Fitting a helical minibinder to a DUF6879 domain-containing protein

The chemical problem at this site was one of mixed company. On the target, a DUF6879 domain-containing protein from Actinomycetes, aromatic rings and prolines lay among histidines, acidic side chains and exposed backbone. A binder had to cover the nonpolar surfaces without leaving their polar neighbours short of water or hydrogen-bond partners.

The target sequence: MRWLAADEWRELFDGFHKDAFHLELRDSYGVAGEATRFGRWLAGERQPYEEVAAWFSDWTDKVRAATQAGKTIRRLRVVTEPISDYIAFEWHDTPHNVGAGEDVRWLSRHRLPADLTFPIEGNDFWLLDDAQVVVNHFHDDGRSRGKELITDPDVVAACARVRDLLWELATPHAEYEPVTA

The starting design, a 68-residue minibinder: MSKEEVKAKVEKSIAYFRRKAEEAGLGDPNVAKLKALARYGYYKRQAKKFNIDTSEMEKAYEEFMKKV

The two are predicted to dock like this:
Amino acid sequence: MRWLAADEWRELFDGFHKDAFHLELRDSYGVAGEATRFGRWLAGERQPYEEVAAWFSDWTDKVRAATQAGKTIRRLRVVTEPISDYIAFEWHDTPHNVGAGEDVRWLSRHRLPADLTFPIEGNDFWLLDDAQVVVNHFHDDGRSRGKELITDPDVVAACARVRDLLWELATPHAEYEPVTA
Amino acid sequence: MSKEEVKAKVEKSIAYFRRKAEEAGLGDPNVAKLKALARYGYYKRQAKKFNIDTSEMEKAYEEFMKKV
Repeated sequence: MRWLAADEWRELFDGFHKDAFHLELRDSYGVAGEATRFGRWLAGERQPYEEVAAWFSDWTDKVRAATQAGKTIRRLRVVTEPISDYIAFEWHDTPHNVGAGEDVRWLSRHRLPADLTFPIEGNDFWLLDDAQVVVNHFHDDGRSRGKELITDPDVVAACARVRDLLWELATPHAEYEPVTA
Repeated sequence: MSKEEVKAKVEKSIAYFRRKAEEAGLGDPNVAKLKALARYGYYKRQAKKFNIDTSEMEKAYEEFMKKV
């Protein structure tokens, strides 16, 4: 078991060569720095575009640099429909990811193959260059517990199989119409 | 999407951004910018896969984003 410090994660992500894939399986997260923005969103407020873009800029600058260099970043969001308030908030902000060059797709949880077994106990993960899995561990309330690096070839292969299967089922962000309550 | 479908979407996006620039001031500008950003990002990536020129679309997008 190898837990990553924040700077170790940044170094791994900054160093991927060809492809990065992120699987997101939760209907809510406790992302640091989002609590105020999400609270205002729930109250019906919409922040000016430029303020949100600035909030994203540390991430989107990295994404743009990678995708302009010809690398691929894919993100799959598996969600329960009707979508939660948190997922609606994420969906509203997802143009920032897409605009930076991420390939973002959505998959309703009811469309998951019935016989699918998720690797790594159904945790979210990054798969980097088909060689490194970075597991996102969460508390039940969605707050991060940390990131774990796994390079075991059997785990990597299982994650890659899930990625390939679900990616083909998923709907590109531009074509996704979320079901709301 | 086929290359032909992506070419058609790029052409439609040029018209979309030009029309939205002419409509600047109607509706919520933040929503308009987010919709444009997502559309631009998506079809730019699709066009790159097929080596389709996007310079006119990029120009139209940038003019819209400046007006709104």

Every structure and change in binding described here was computed, and none was measured. In the starting model, the binder met the target mainly through its second helix. Each round made one or more substitutions in the current lead, meaning the best design up to that point.

Round 1. In our computational screen, p.Leu34Lys was predicted to weaken binding greatly. Leu34, on the binder's second helix, had nestled among target Tyr49, His92, Pro95 and His96, whereas the lysine variant could not be placed reliably. With the rest of the binder unchanged, a positive charge among those rings may have been poorly compensated. The starting design remained the current lead.

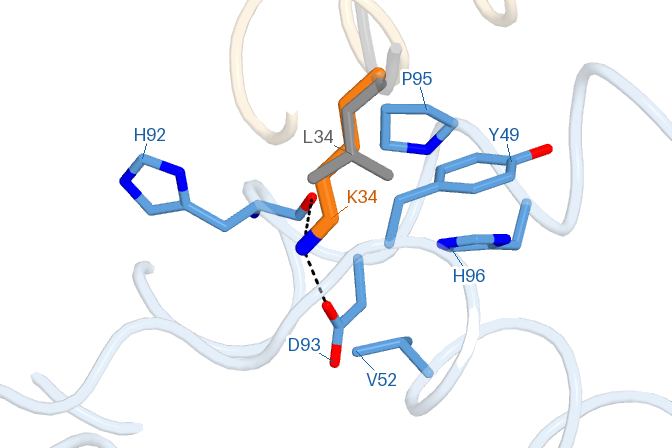
Binder p.Leu34Lys is shown with the old side chain gray, the new one orange, and target residues, including Tyr49, His92, Pro95 and His96, blue. Here and below, any dashes link polar atoms that lie close in one sampled model; the text counts only contacts that most of the models share.

Round 2. The predicted effect of p.Gly41Ser on affinity was beneficial. Further along the second helix, glycine had only grazed target Val98 and Gly99, while serine rested against Val98. Elsewhere, binder Asn30 and Val31 reached target Arg46 and binder Tyr43 reached target Ala174, though some packing by binder Asn30, Leu37 and Arg45 was lost. A small side chain may have helped reseat the helix. This variant became the current lead.

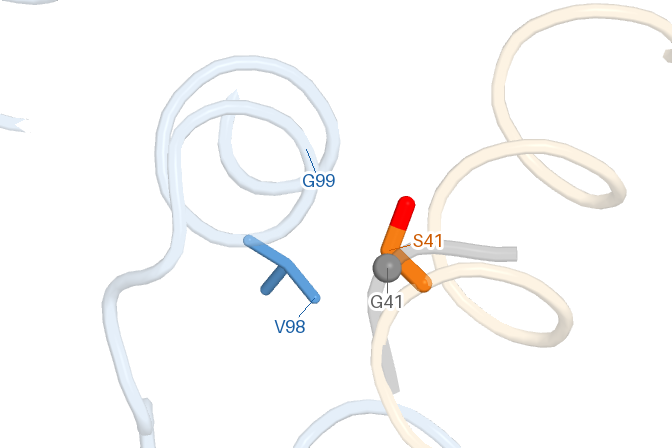
Binder p.Gly41Ser is shown beside target Val98 and Gly99.

Round 3. The thing to know about p.Ser41Leu was that it sharply weakened the modelled interaction. Serine had fitted against target Val98, but with leucine no dependable binding arrangement emerged. The helix probably ran too close to the target here for a bulky, branched side chain. Ser41 stayed.

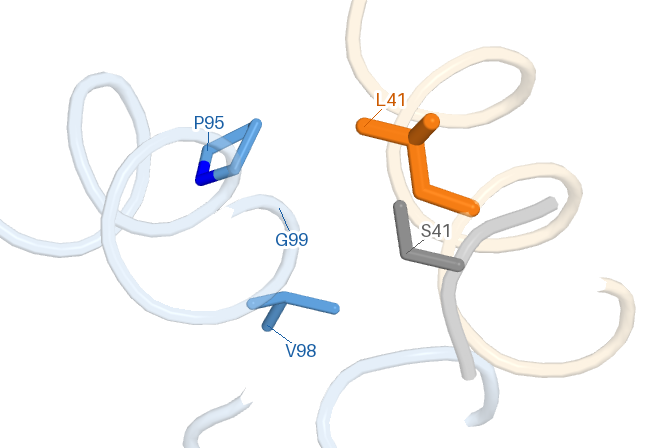
Binder p.Ser41Leu is shown with target Pro95, Val98 and Gly99.

Round 4. Our screen predicted much weaker binding for p.Asn30Leu. Early in the second helix, asparagine had hydrogen-bonded to the backbone of target Arg46 and Tyr49 and leaned on Gln47 and Pro48. Leucine touched target His92 instead, and binder Val31 lost target Arg46. Gains elsewhere, including a salt bridge from binder Arg39 to target Glu175, apparently could not replace the polar attachment. Asn30 was kept.

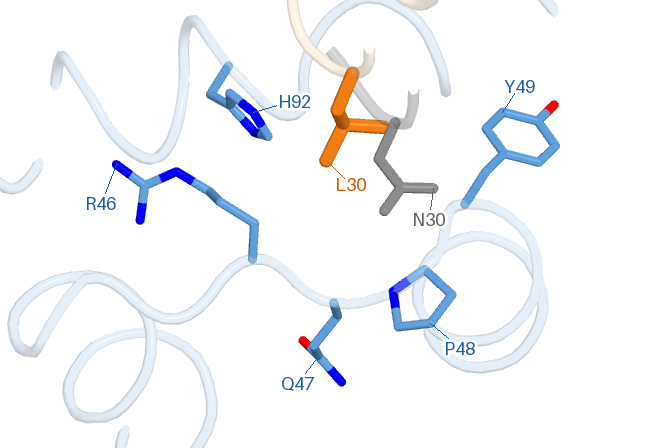
Binder p.Asn30Leu is shown with target Arg46, Gln47, Pro48, Tyr49 and His92.

Round 5. The expected effect of p.Asn30Tyr on affinity was severely detrimental. Where asparagine had bonded to the target backbone at Arg46 and Tyr49, tyrosine gave no trustworthy complex. Tyrosine can hydrogen-bond too, but its long, rigid side chain probably could not reproduce that close geometry. The current lead stood.

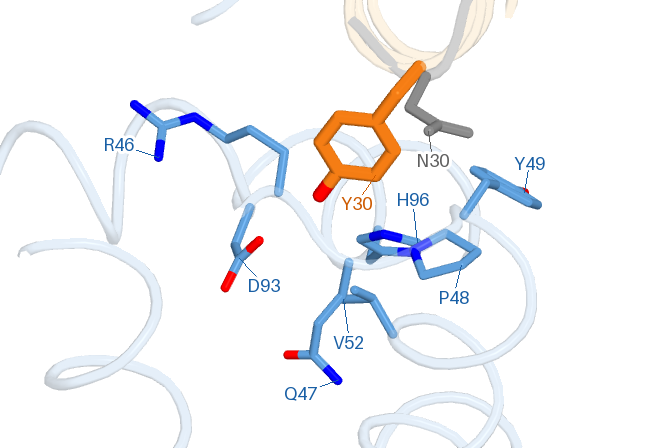
Binder p.Asn30Tyr is shown with target residues including Arg46, Gln47, Pro48 and Tyr49.

Round 6. What mattered about p.Tyr42Leu was that it greatly weakened the predicted interaction. Tyr42, on the binder's second helix, had covered target Pro172 and Ala174, and without it the binder's placement became uncertain. Aromatic faces often stack well on proline, so leucine may have offered hydrophobicity without the necessary shape. Tyr42 was retained.

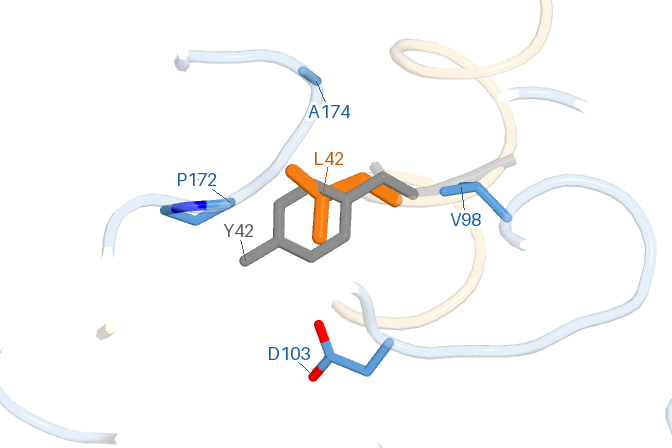
Binder p.Tyr42Leu is shown with target Val98, Asp103, Pro172 and Ala174.

Round 7. In the screen, p.Tyr43Met was predicted to weaken binding substantially. This neighbouring binder tyrosine had lain against target Ala174 and hydrogen-bonded to Glu175. The methionine variant yielded no reliable contacts to compare, but losing both a rigid ring and a hydrogen-bond donor was a plausible cause. Tyr43 stayed.

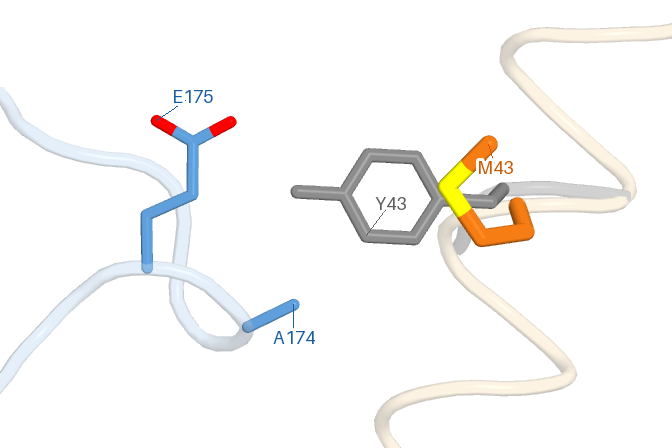
Binder p.Tyr43Met is shown beside target Ala174 and Glu175.

Round 8. For p.Ser41Ala, the computed effect on affinity was strongly detrimental. Serine had touched target Val98, while the alanine variant found no convincing position. Crowding could hardly be blamed, since alanine is smaller. The hydroxyl seemed to matter, yet no hydrogen bond from it to the target was seen, so the contacts left this result unexplained. Serine was kept.

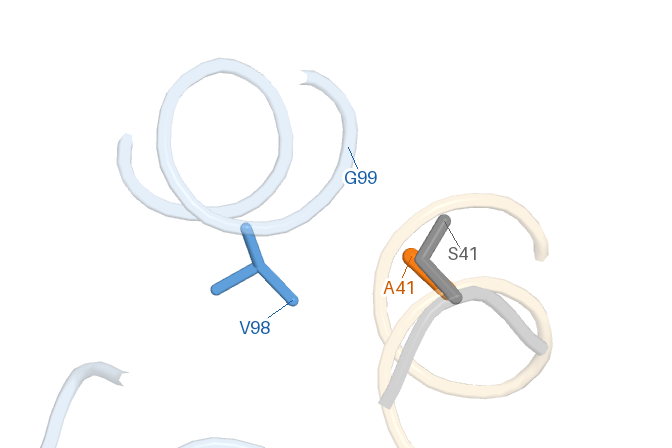
Binder p.Ser41Ala is shown beside target Val98 and Gly99.

Round 9. The thing to know about p.Lys35Arg was that it strengthened the predicted interaction. Lysine at this second-helix position had made no lasting contact with the target, whereas arginine lay against target Trp91. Its flat guanidinium group likely suited the broad indole ring while preserving the positive charge. The current lead now carried Arg35 along with Ser41.

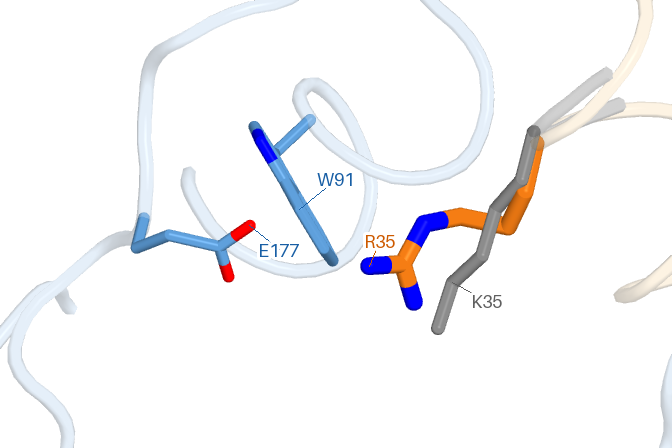
Binder p.Lys35Arg is shown with target Trp91 and Glu177.

Round 10. In our screen, p.Asn30Asp was predicted to weaken binding. Aspartate kept the contact with target Pro48 and the backbone hydrogen bond to Tyr49, but lost those with Gln47 and Arg46 and came near the like-charged target Glu50. Binder Asp28 and Val31 also let go of target Arg46. In this setting, charge repulsion and loss of the amide donor may both have cost something. The current lead was unchanged.

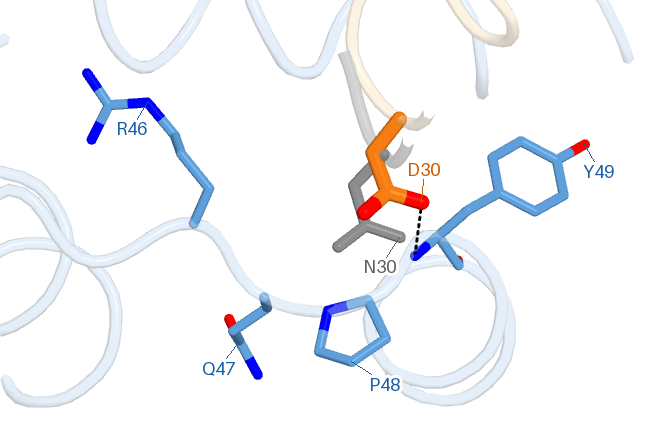
Binder p.Asn30Asp is shown with target Arg46, Gln47, Pro48 and Tyr49.

Round 11. The predicted effect of p.Arg45Thr on affinity was heavily detrimental. From late in the second helix, arginine had hydrogen-bonded to the backbone of target Val98 and Glu102 and lain across Gly101. Threonine made no persistent contact, and binder Asn30 also lost target Gln47. The short side chain presumably could not span the gap, and Arg45 remained.

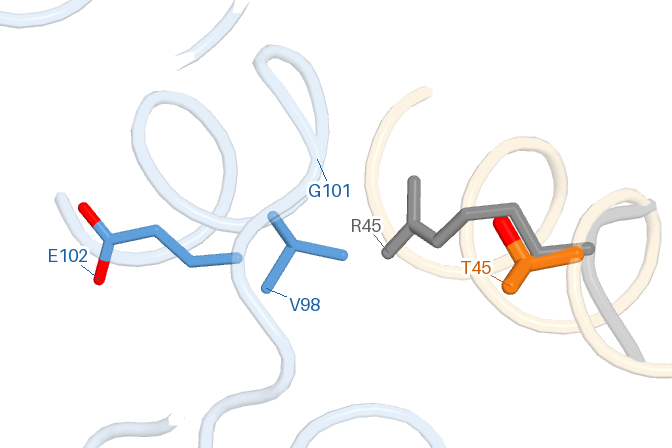
Binder p.Arg45Thr is shown with target Val98, Gly101 and Glu102.

Round 12. The point about p.Met1Leu + p.Asn30Phe + p.Leu37Ile + p.Tyr43Trp was that together they greatly weakened the modelled interaction. Binder Met1 had made no steady contact, but Asn30 had bonded to the target backbone, Leu37 had met target Tyr49, Pro95 and Gly99, and Tyr43 had engaged target Ala174 and Glu175. No credible complex survived. Phenylalanine recalled the bulky replacements already tried at position 30, though no single substitution could be blamed. None was carried forward.

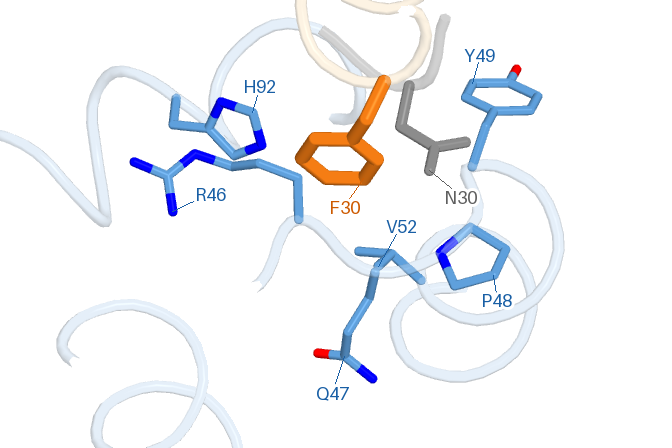
Binder p.Asn30Phe is shown with the variant laid onto the earlier design's pose, near target Arg46, Gln47, Pro48 and Tyr49.

Round 13. In the screen, p.Leu34Lys + p.Ser41Gly + p.Arg45Met + p.Phe64Ala was predicted to weaken binding drastically. The set removed the leucine beside target Tyr49 and Pro95, the serine against target Val98, and the arginine that bonded to the target backbone. Binder Phe64, on the third helix, had no regular target contact but might have supported the fold. The variant could not be positioned with confidence, and these possible costs could not be separated. The current lead stood.

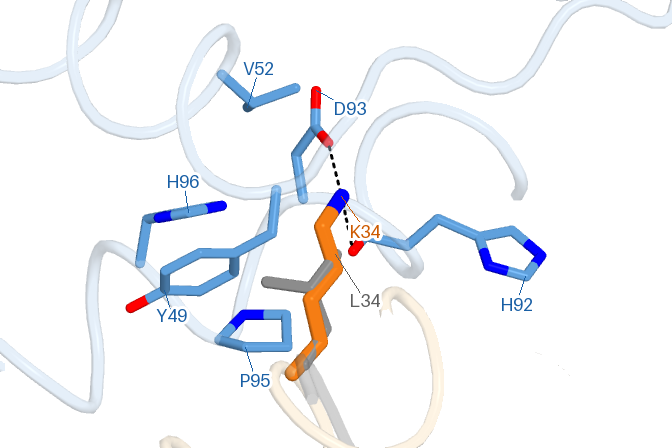
Binder p.Leu34Lys is shown with target residues including Tyr49, His92, Asp93 and Pro95.

Round 14. The expected effect of p.Asn30Asp + p.Val31Glu + p.Leu34Lys + p.Arg39Lys on affinity was beneficial. Binder Lys34 kept leucine's packing against target Tyr49, His92 and Pro95 and lost His96, while adding a hydrogen bond to the His92 backbone and a salt bridge to Asp93. Where binder Val31 had touched target Arg46, Glu31 contacted and hydrogen-bonded to target His92. Binder Asp30 held target Pro48 and Tyr49, giving up Arg46 and Gln47, and binder Lys39 merely brushed target Ala174, as arginine had. Elsewhere, binder Ala38 gained target Val98 and binder Asp28 lost target Arg46. Asp30 and Lys34 had each lowered predicted affinity alone, so context evidently mattered. Perhaps the new acids, about one helical turn from Lys34, balanced its charge and helped orient it, but no variant isolated that effect. All four substitutions entered the current lead.

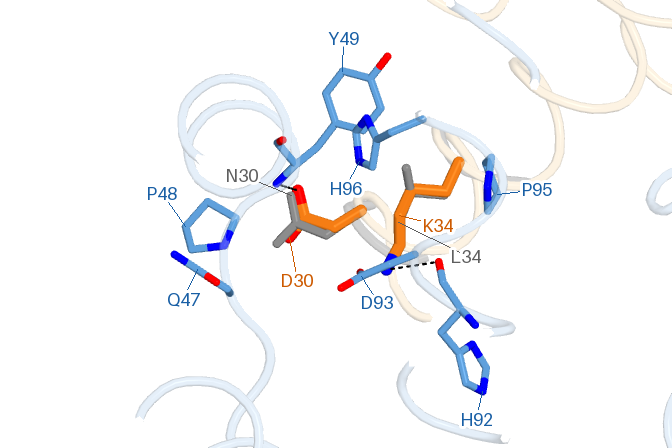
Binder p.Leu34Lys + p.Asn30Asp is shown with target residues including Pro48, Tyr49, His92, Asp93 and Pro95.

Round 15. The thing to know about p.Lys34Val + p.Ala38Asn + p.Ser41Trp + p.Tyr43Gln was that it severely weakened the predicted interaction. No reliable bound structure emerged. Valine could not supply lysine's salt bridge to target Asp93, larger side chains replaced the small ones facing target Pro95 and Val98, and the ring beside target Ala174 and Glu175 was gone. Crowding and lost contacts may both have contributed, in unknown shares. The set was dropped.

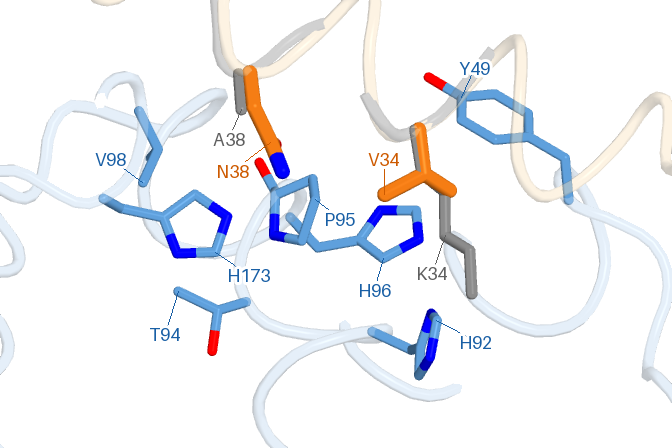
Binder p.Lys34Val + p.Ala38Asn is shown with the variant laid onto the earlier design's pose, near target Tyr49, His92, Pro95 and Val98.

Round 16. In our computational screen, p.Glu56Ala was predicted to leave binding about the same. Neither side chain at this third-helix position engaged the target consistently, which probably explained the indifference. The current lead kept Glu56.

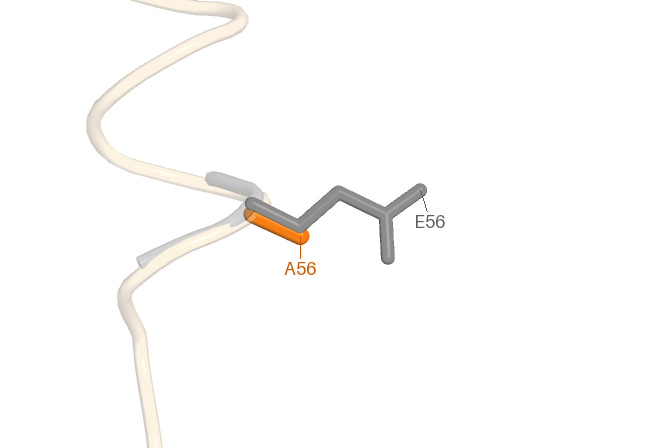
Binder p.Glu56Ala is shown with no target residue close enough to be drawn.

The best design overall came from round 14 and differed from the start by p.Asn30Asp + p.Val31Glu + p.Leu34Lys + p.Lys35Arg + p.Arg39Lys + p.Gly41Ser. It was predicted to bind far better than the starting design, and its interface was modelled with confidence.

Its sequence: MSKEEVKAKVEKSIAYFRRKAEEAGLGDPDEAKKRALAKYSYYKRQAKKFNIDTSEMEKAYEEFMKKV

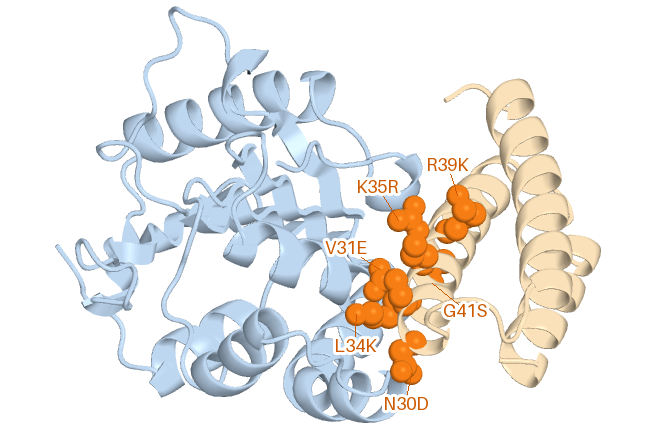
The whole final complex is shown with the target pale blue, the binder pale orange, and side chains that differ from the start as orange spheres.

What, then, did this target want? The predictions favored an interface carried by the binder's second helix. At its near end, they favored Asp30, Glu31 and Lys34, introduced together with Lys39, facing target Tyr49, His92 and Asp93. Position 35 did better with arginine, which first met target Trp91 and in the final model formed a salt bridge with target Glu177. In that model, binder Lys33 and Leu37 also covered target Tyr49, and Lys9 on the binder's first helix paired with target Glu175.

Further along, the predictions favored serine specifically at position 41, with the small Ala38 nearby, both facing target Val98. They favored tyrosines at 42 and 43 for the target's Pro172, Ala174 and Glu175 patch, and a long hydrogen-bond donor, arginine, at 45. They argued against bulk at 30 or 41, alanine at 41, nonaromatic replacements for either tyrosine, and a short side chain at 45. Finally, they disfavored introducing Asp30 or Lys34 singly, since those charges belonged to a better predicted binder only when their neighbours changed with them.